Biochemist: The target is a DUF5615 family PIN-like protein from Actinomycetota, and the binder is a nanobody. Residues are numbered sequentially along each chain as shown.
Target sequence: MRLFIDEHYPLEIARELRERDHDVASAIERDDLASSDDSFIFDRLQAERRAIMTNNHRDWRPLCADAIQAGEDHYGLILTADRTLARTRSNIRRFVELLDALFAANPAEDALVNHERWLP
Starting nanobody: DVQLQASGGGSVQAGGSLRLSCVASQNISIFFELGWYRQVPGSQRERVALIADDDTFYAGSVEGRFTISRDNAKNSIYLQMNNLKPEDSAVYYCRAIDSNDYWGQGTQVTVSS

Backbone model:
Amino acid sequence: MRLFIDEHYPLEIARELRERDHDVASAIERDDLASSDDSFIFDRLQAERRAIMTNNHRDWRPLCADAIQAGEDHYGLILTADRTLARTRSNIRRFVELLDALFAANPAEDALVNHERWLP
Amino acid sequence: DVQLQASGGGSVQAGGSLRLSCVASQNISIFFELGWYRQVPGSQRERVALIADDDTFYAGSVEGRFTISRDNAKNSIYLQMNNLKPEDSAVYYCRAIDSNDYWGQGTQVTVSS
């Protein structure tokens, strides 16, 4: 599994996961994506075979659905909700532990292809 | 509930300097990222500079000329712009991000040759 984390999560989550040898990209660090629309970002992440973690299902579900309807794949959509897993600095360790376990259970690049998951 | 007030824009000649300021209505240490963006009419907003924790990120077109900084005691973010070029002319916006996304009102920078 390869992961992309959107800009609305603390950067430290991605850094700690990379220290554990996971392939994780953060929108914060991706200057090449920073001035692009969601459609362009989605296409680049699918070319990189990355699952996408976001709280913003409104913007990302339609892009995933459009890809499937076009006979293309997406590499997974991981959703979070603040009610169950708040995006705060105090929860960085909790995010890292949950994602570390998700990586361990899903080692293949295509493990989450065309699937949607909720975290926790 | 978060207000961002951008200021410090103006007109300068090429090679000049400006310092932009952005004051937040609450403690800026809570944000995951603080940044400056710019927009020319008819184009998308471009990320210029960003602070995330102790790290800074710059667009290639401004690296070495612009410096982003913050002062947590004043709830303020700054953009020091040196060696300004006509292509730096834009409306500059500050942005703060936690689980939500907050934008300041723009401040105009105009660089004449």
How does this starting design sit?

Structural biologist: All three CDRs and part of the framework meet the target. In CDR1, F32 lies against target H8, Y9, P10, R87 and R89, while E33 rests on target I28. Framework R47 pairs with target D31. In CDR2, D53 and D55 form salt bridges with target R89 and R15, and F57 covers target E29. In CDR3, R95 pairs with target E7, I97 touches target E7 and H8, and S99 sits at target R87. Structures and binding outcomes alike are calculated here; nobody has measured them.

Biochemist: The first candidate carries I97Y, replacing the side chain that rests on target E7 and H8. Is predicted binding preserved?

Structural biologist: Yes, essentially preserved in the model, so the starting design remains the reference. Y97 contacts target H8 and hydrogen-bonds to target R87, but the R95 bridge to target E7 and the R47 bridge to target D31 disappear. Gains and losses may simply offset.

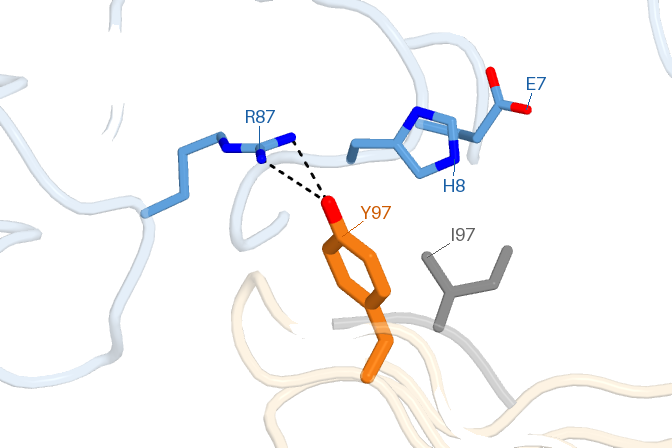
Close-up of I97Y, with the old side chain gray, the new one orange and target E7, H8 and R87 blue. Here and below, any dashes link polar atoms that lie close in one sampled model; some don't hold up in repeat predictions, and the text doesn't count them.

Biochemist: Next is D55G, at the CDR2 aspartate paired with target R15. Is predicted binding worse or better?

Structural biologist: Much worse, by prediction; the reference stands. The model doesn't settle on a reliable placement for this candidate, so its new contacts can't be read. Glycine has no side chain to carry the charge that met target R15, which probably explains much of the loss.

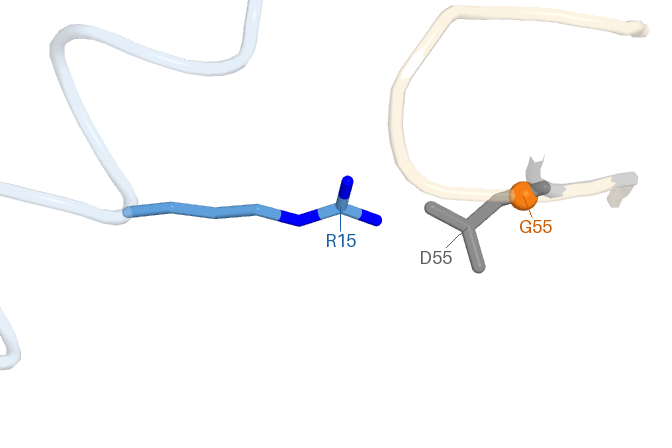
Close-up of D55G, laid onto the earlier design's pose, with target R15.

Biochemist: Now F31L and I97M together. F31 gives a backbone hydrogen bond to target R89, and I97 rests on target E7 and H8. Is this candidate predicted to bind worse than the reference?

Structural biologist: No, the two are predicted to be equivalent, and the reference is unchanged. L31 has no lasting contact and M97 only grazes target E7 and H8. D101 gains a hydrogen bond to target H8, which may help compensate.

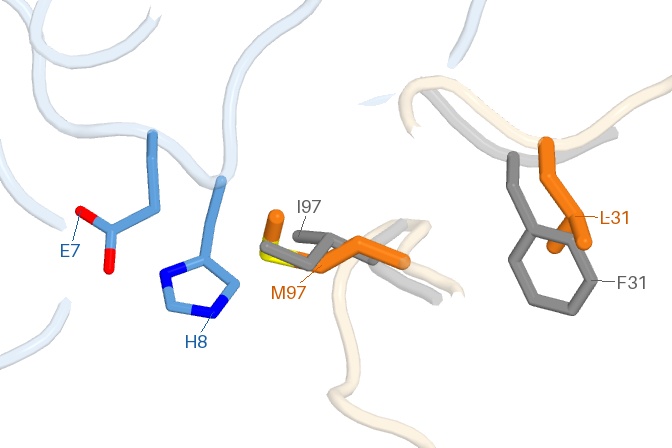
Close-up of F31L and I97M, with target E7 and H8.

Biochemist: The next pair is E33Y and S99T. E33 rests on target I28; S99 contacts target R87 and gives it a backbone hydrogen bond. Is the binder improved?

Structural biologist: It appears so, in the predictions, and both replacements enter the reference. The Y33 side chain packs against target L11 and I28 and hydrogen-bonds to the backbone of target Y9 and L11. T99 stays against target R87. An aromatic ring plausibly suits the greasy patch better than a charged glutamate, though the pair's effects aren't separated.

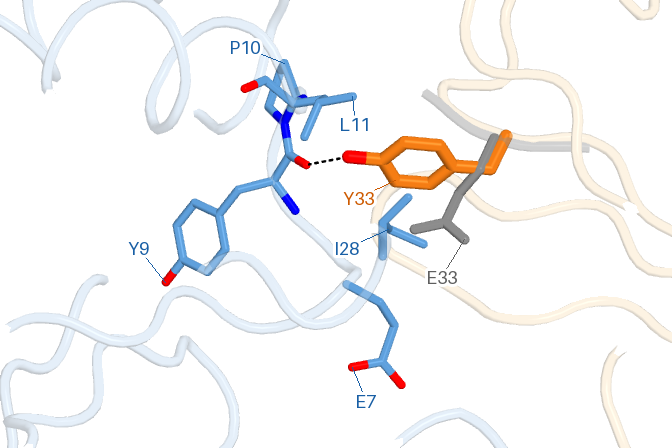
Close-up of E33Y, with target E7, Y9, P10, L11 and I28.

Biochemist: From that reference, Y33N replaces the tyrosine touching target L11 and I28 and bonded to the backbone of Y9 and L11. Is predicted binding preserved?

Structural biologist: Preserved and improved, according to the model, so N33 is carried forward. Its side chain hydrogen-bonds to the backbone of target E7 and still touches target I28. F57 now reaches target I28 as well. The smaller polar side chain may let its neighbors settle closer.

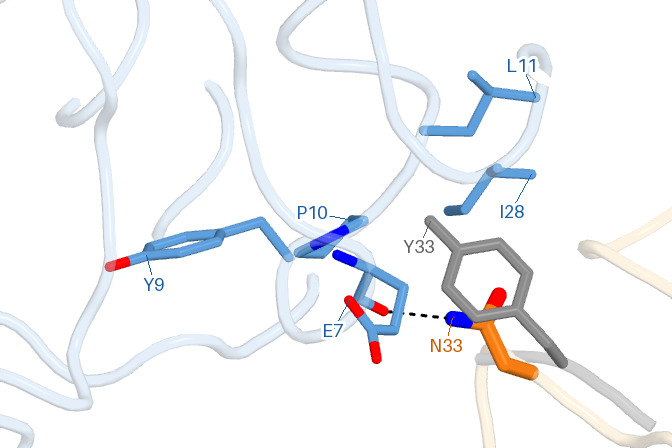
Close-up of Y33N, with target E7, Y9, P10, L11 and I28.

Biochemist: I97L and T99S come together. I97 now rests on target H8, and T99 contacts target R87, with a backbone hydrogen bond to it. Does the model predict worse or better binding?

Structural biologist: Neither; predicted binding is unchanged, and I97 and T99 stay in the reference. L97 touches target E7 and H8, while S99 keeps both of the threonine's interactions. These are conservative swaps, similar in size and polarity, which fits the flat result.

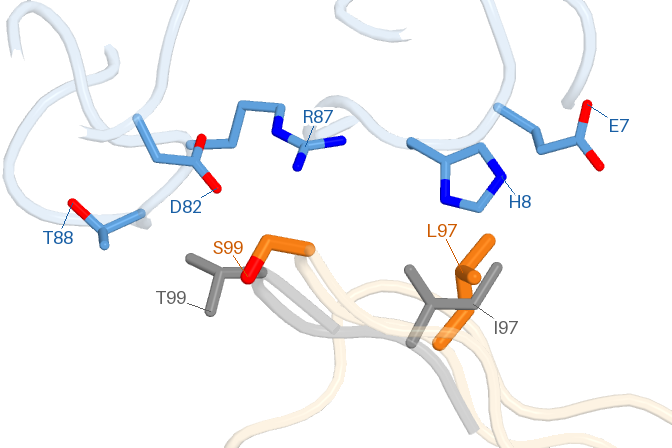
Close-up of I97L and T99S, with target E7, H8, D82, R87 and T88.

Biochemist: F57N removes the CDR2 phenylalanine lying across target L11, I28 and E29. Is this candidate predicted to be worse than the reference?

Structural biologist: Yes, far worse in the predictions, so F57 stays. N57 makes only slight contact with target I28, E29 and D31. A small polar side chain probably can't replace the broad, greasy surface that phenylalanine offers target L11 and I28.

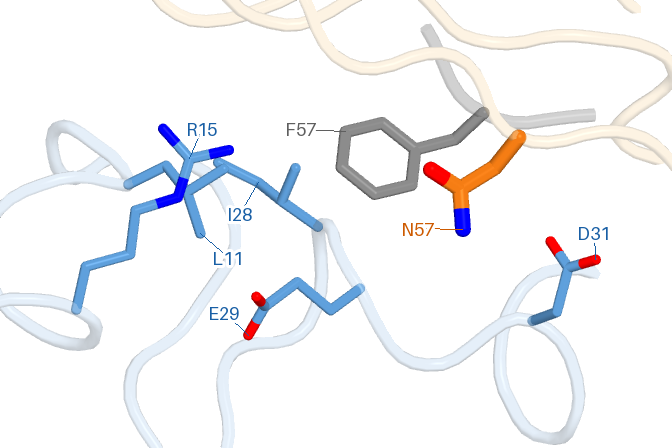
Close-up of F57N, with target L11, R15, I28, E29 and D31.

Biochemist: I97Y returns, now alongside N33 and T99. I97 rests on target H8. Is the binder improved this time?

Structural biologist: It appears so, by prediction, and Y97 joins the reference. It packs against target E7 and H8 and hydrogen-bonds to E7. Backbone hydrogen bonds from S29 and I30 to target R89 are lost, as is N33's bond to target E7. The larger aromatic side chain may pay for those losses here, although the same replacement was neutral in the starting design.

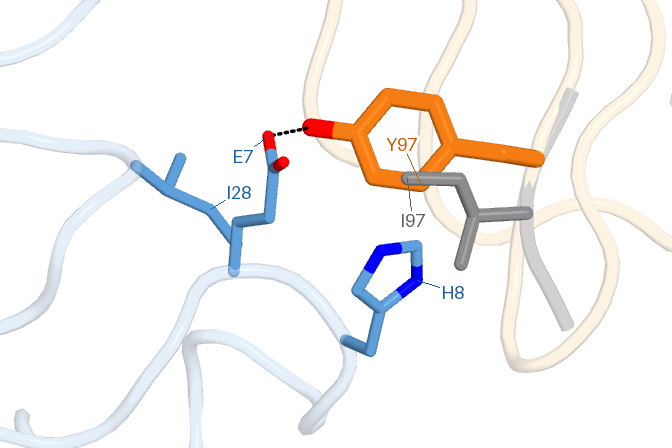
Close-up of I97Y, with target E7, H8 and I28.

Biochemist: N33H comes next. In the current reference, N33 makes only light contact with target E7 and I28. Is predicted binding preserved?

Structural biologist: No, it's reduced in the model, and N33 remains. H33 does hydrogen-bond to the backbone of target E7 and pack on target I28. However, F32 loses target R87 and T88, and Y97 loses its hydrogen bond to target E7. The bulkier ring may disturb those neighbors.

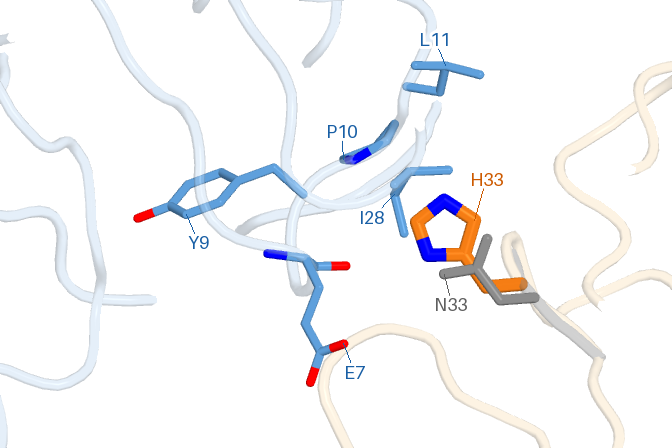
Close-up of N33H, with target E7, Y9, P10, L11 and I28.

Biochemist: D53L and D101E are paired. D53 forms a salt bridge with target R89; D101 lightly touches target H8. Is predicted binding worse or better?

Structural biologist: Worse, on the computed ranking; the reference keeps both aspartates. L53 only grazes target E12 and R89, and E101 touches target H8 as lightly as before. Uncharged leucine can't form the salt bridge with R89, a likely contributor, but the two replacements aren't separated.

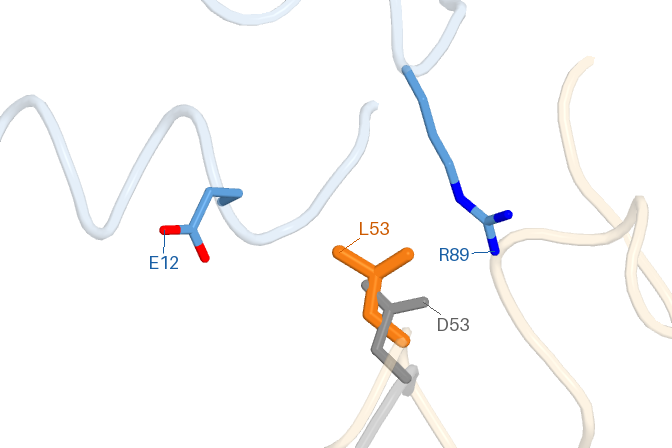
Close-up of D53L, with target E12 and R89.

Biochemist: A52G and Y58Q follow. A52 lightly touches target L11 and I28, and Y58 lightly touches target D31. Is this candidate predicted to be worse than the reference?

Structural biologist: Yes, far worse by prediction, so neither is kept. G52 grazes target L11 and E12, Q58 has no steady contact, and F32 loses target T88 and R89. Such light direct contacts don't explain so large a drop, and the pair can't be divided.

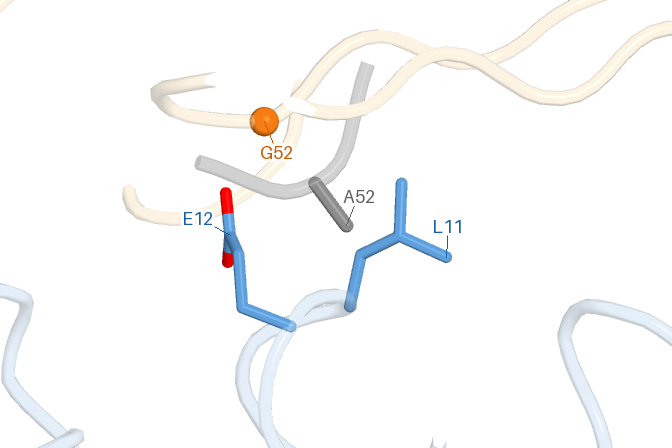
Close-up of A52G, with the old binder laid onto the new pose and target L11 and E12 shown.

Biochemist: N33Q keeps the amide but lengthens the side chain that lightly touches target E7 and I28. Is the binder improved?

Structural biologist: It appears not; predicted binding worsens greatly, and N33 stays. Q33 hydrogen-bonds to the backbone of target E7 and packs on target I28, yet F32 loses target R87, T88 and R89. With the chemistry so similar, the extra length is the likely problem.

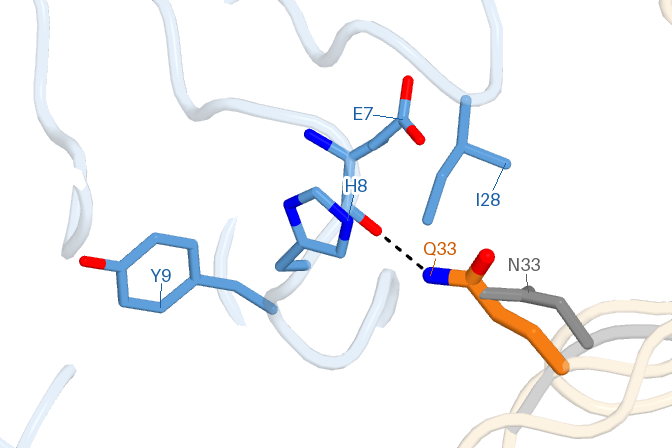
Close-up of N33Q, with target E7, H8, Y9 and I28.

Biochemist: D101L replaces the aspartate that lightly touches target H8. Is predicted binding preserved?

Structural biologist: No, it's strongly reduced in the model, and D101 stays. L101 has no steady target contact, and F32 again loses target R87, T88 and R89. Losing a charged, polar group beside the histidine may matter, but one light contact doesn't account for the size of the drop.

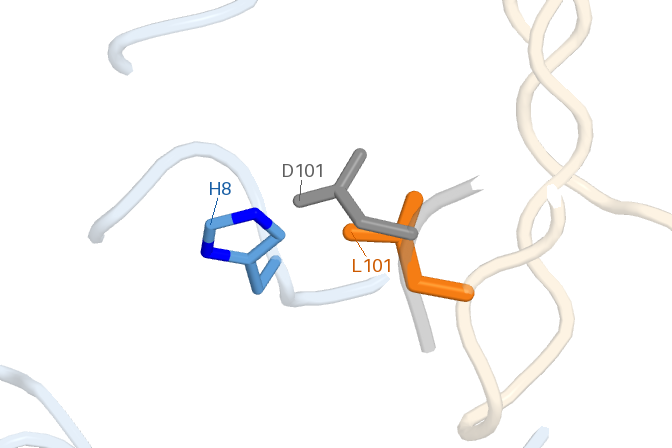
Close-up of D101L, with target H8.

Biochemist: T99Q and D101Y come together, at the residues touching target R87 and H8. Does the model predict worse or better binding?

Structural biologist: Far worse, by prediction; the reference is unchanged. Q99 still packs on target R87, and Y101 hydrogen-bonds to target E7 and H8. Meanwhile F32 loses target Y9, E46 loses target S35, and Y97 loses its bond to target E7. Two larger side chains may crowd this region, though the contacts don't settle it.

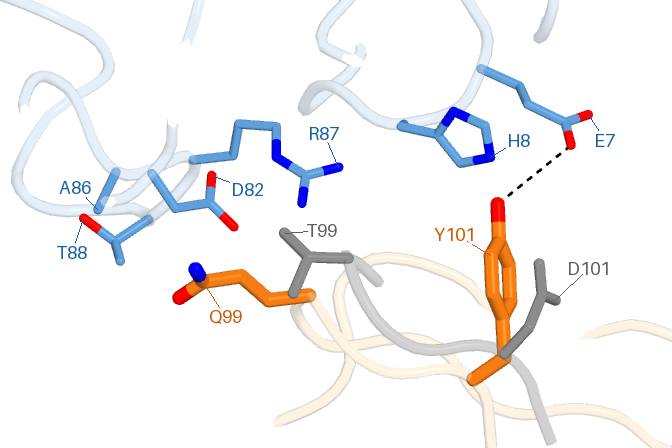
Close-up of T99Q and D101Y, with target E7, H8, D82, A86, R87 and T88.

Biochemist: R95K keeps the positive charge where R95 pairs with target E7. Is it predicted to be worse than the reference?

Structural biologist: Yes, far worse in the predictions, so R95 stays. K95 makes no steady target contact, and Y97 loses its hydrogen bond to target E7. Positive charge alone seems insufficient; arginine's larger, flatter charged group probably suits this pairing better.

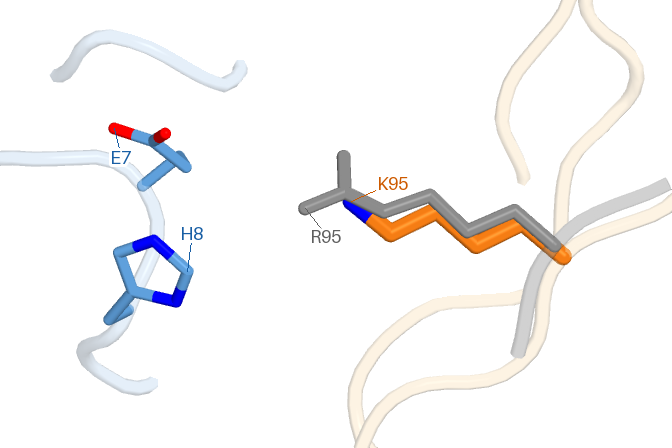
Close-up of R95K, with target E7 and H8.

Biochemist: T99S is now tried alone, at the threonine packed on target R87. Is the binder improved?

Structural biologist: It appears so, by the model's ranking, and S99 enters the reference. It packs on target R87 just as threonine did, so the contacts don't explain the gain. A slightly smaller side chain may simply fit better.

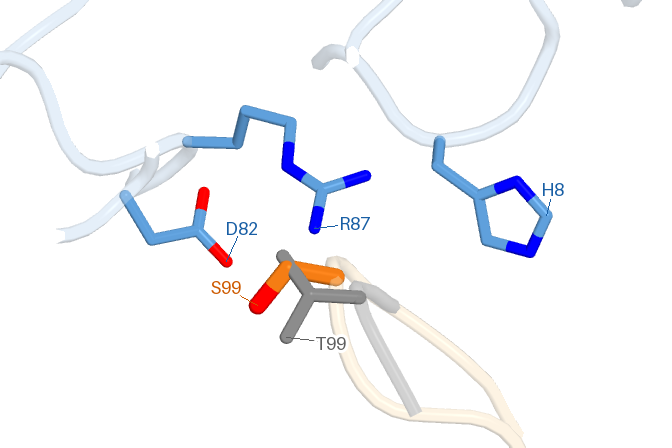
Close-up of T99S, with target H8, D82 and R87.

Biochemist: D53E and Y97F are paired. D53 bridges to target R89; Y97 packs on target E7 and H8 and hydrogen-bonds to E7. Is predicted binding preserved?

Structural biologist: Preserved and improved, by prediction, and both are carried forward. E53 keeps the salt bridge with target R89. F97 packs on target E7 without the hydrogen bond, while D98 gives a backbone hydrogen bond to target H8 and D101 packs there. Retaining both the acid and the aromatic ring fits the result, but neither replacement can claim the gain.

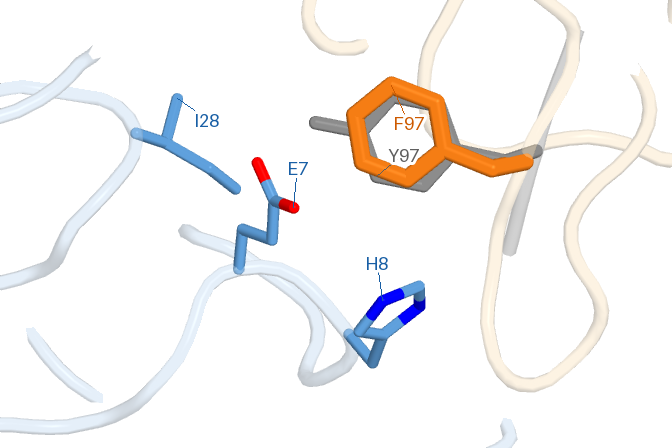
Close-up of Y97F, with target E7, H8 and I28.

Biochemist: Which design stands as the overall best, and how does it differ from the start?

Structural biologist: This last candidate does, with a large predicted advantage over the start. It differs by E33N, D53E and I97F; position 99 has returned to serine.
Best design: DVQLQASGGGSVQAGGSLRLSCVASQNISIFFNLGWYRQVPGSQRERVALIAEDDTFYAGSVEGRFTISRDNAKNSIYLQMNNLKPEDSAVYYCRAFDSNDYWGQGTQVTVSS

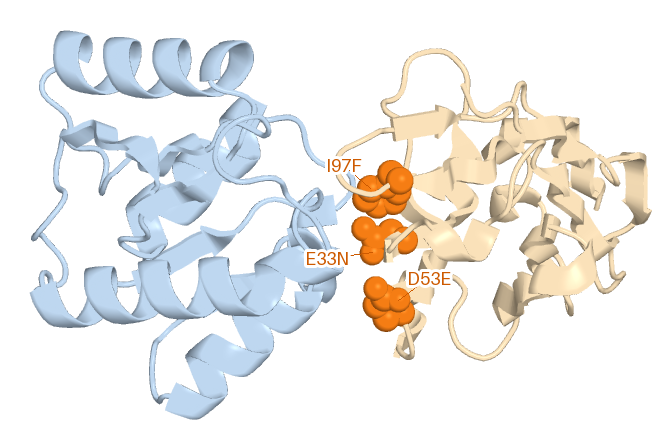
The whole complex, with the target pale blue, the binder pale orange and the side chains that differ from the start as orange spheres.

Biochemist: What does this target want from a binder?

Structural biologist: The predictions favor charge pairing around a greasy center. Keep D55 for target R15 and R95 for target E7; lysine is a poor substitute at 95. At 53, an acid facing target R89 is favored, though leucine was tested only alongside D101E. Keep F57 over target L11 and I28.

At 33, favor compact, polar asparagine over tyrosine, histidine or glutamine: a new hydrogen bond doesn't help if F32 loses its place. At 97, an aromatic side chain looks useful, but its benefit depends on the surrounding design, and phenylalanine's share is unresolved. Serine is favored over threonine at 99. Keep D101, since leucine there is costly. Avoid combining A52G with Y58Q, or T99Q with D101Y; which member does the harm is unknown. F32 and R47 make many contacts but were never varied, so preserving them is a sensible inference, not a tested rule.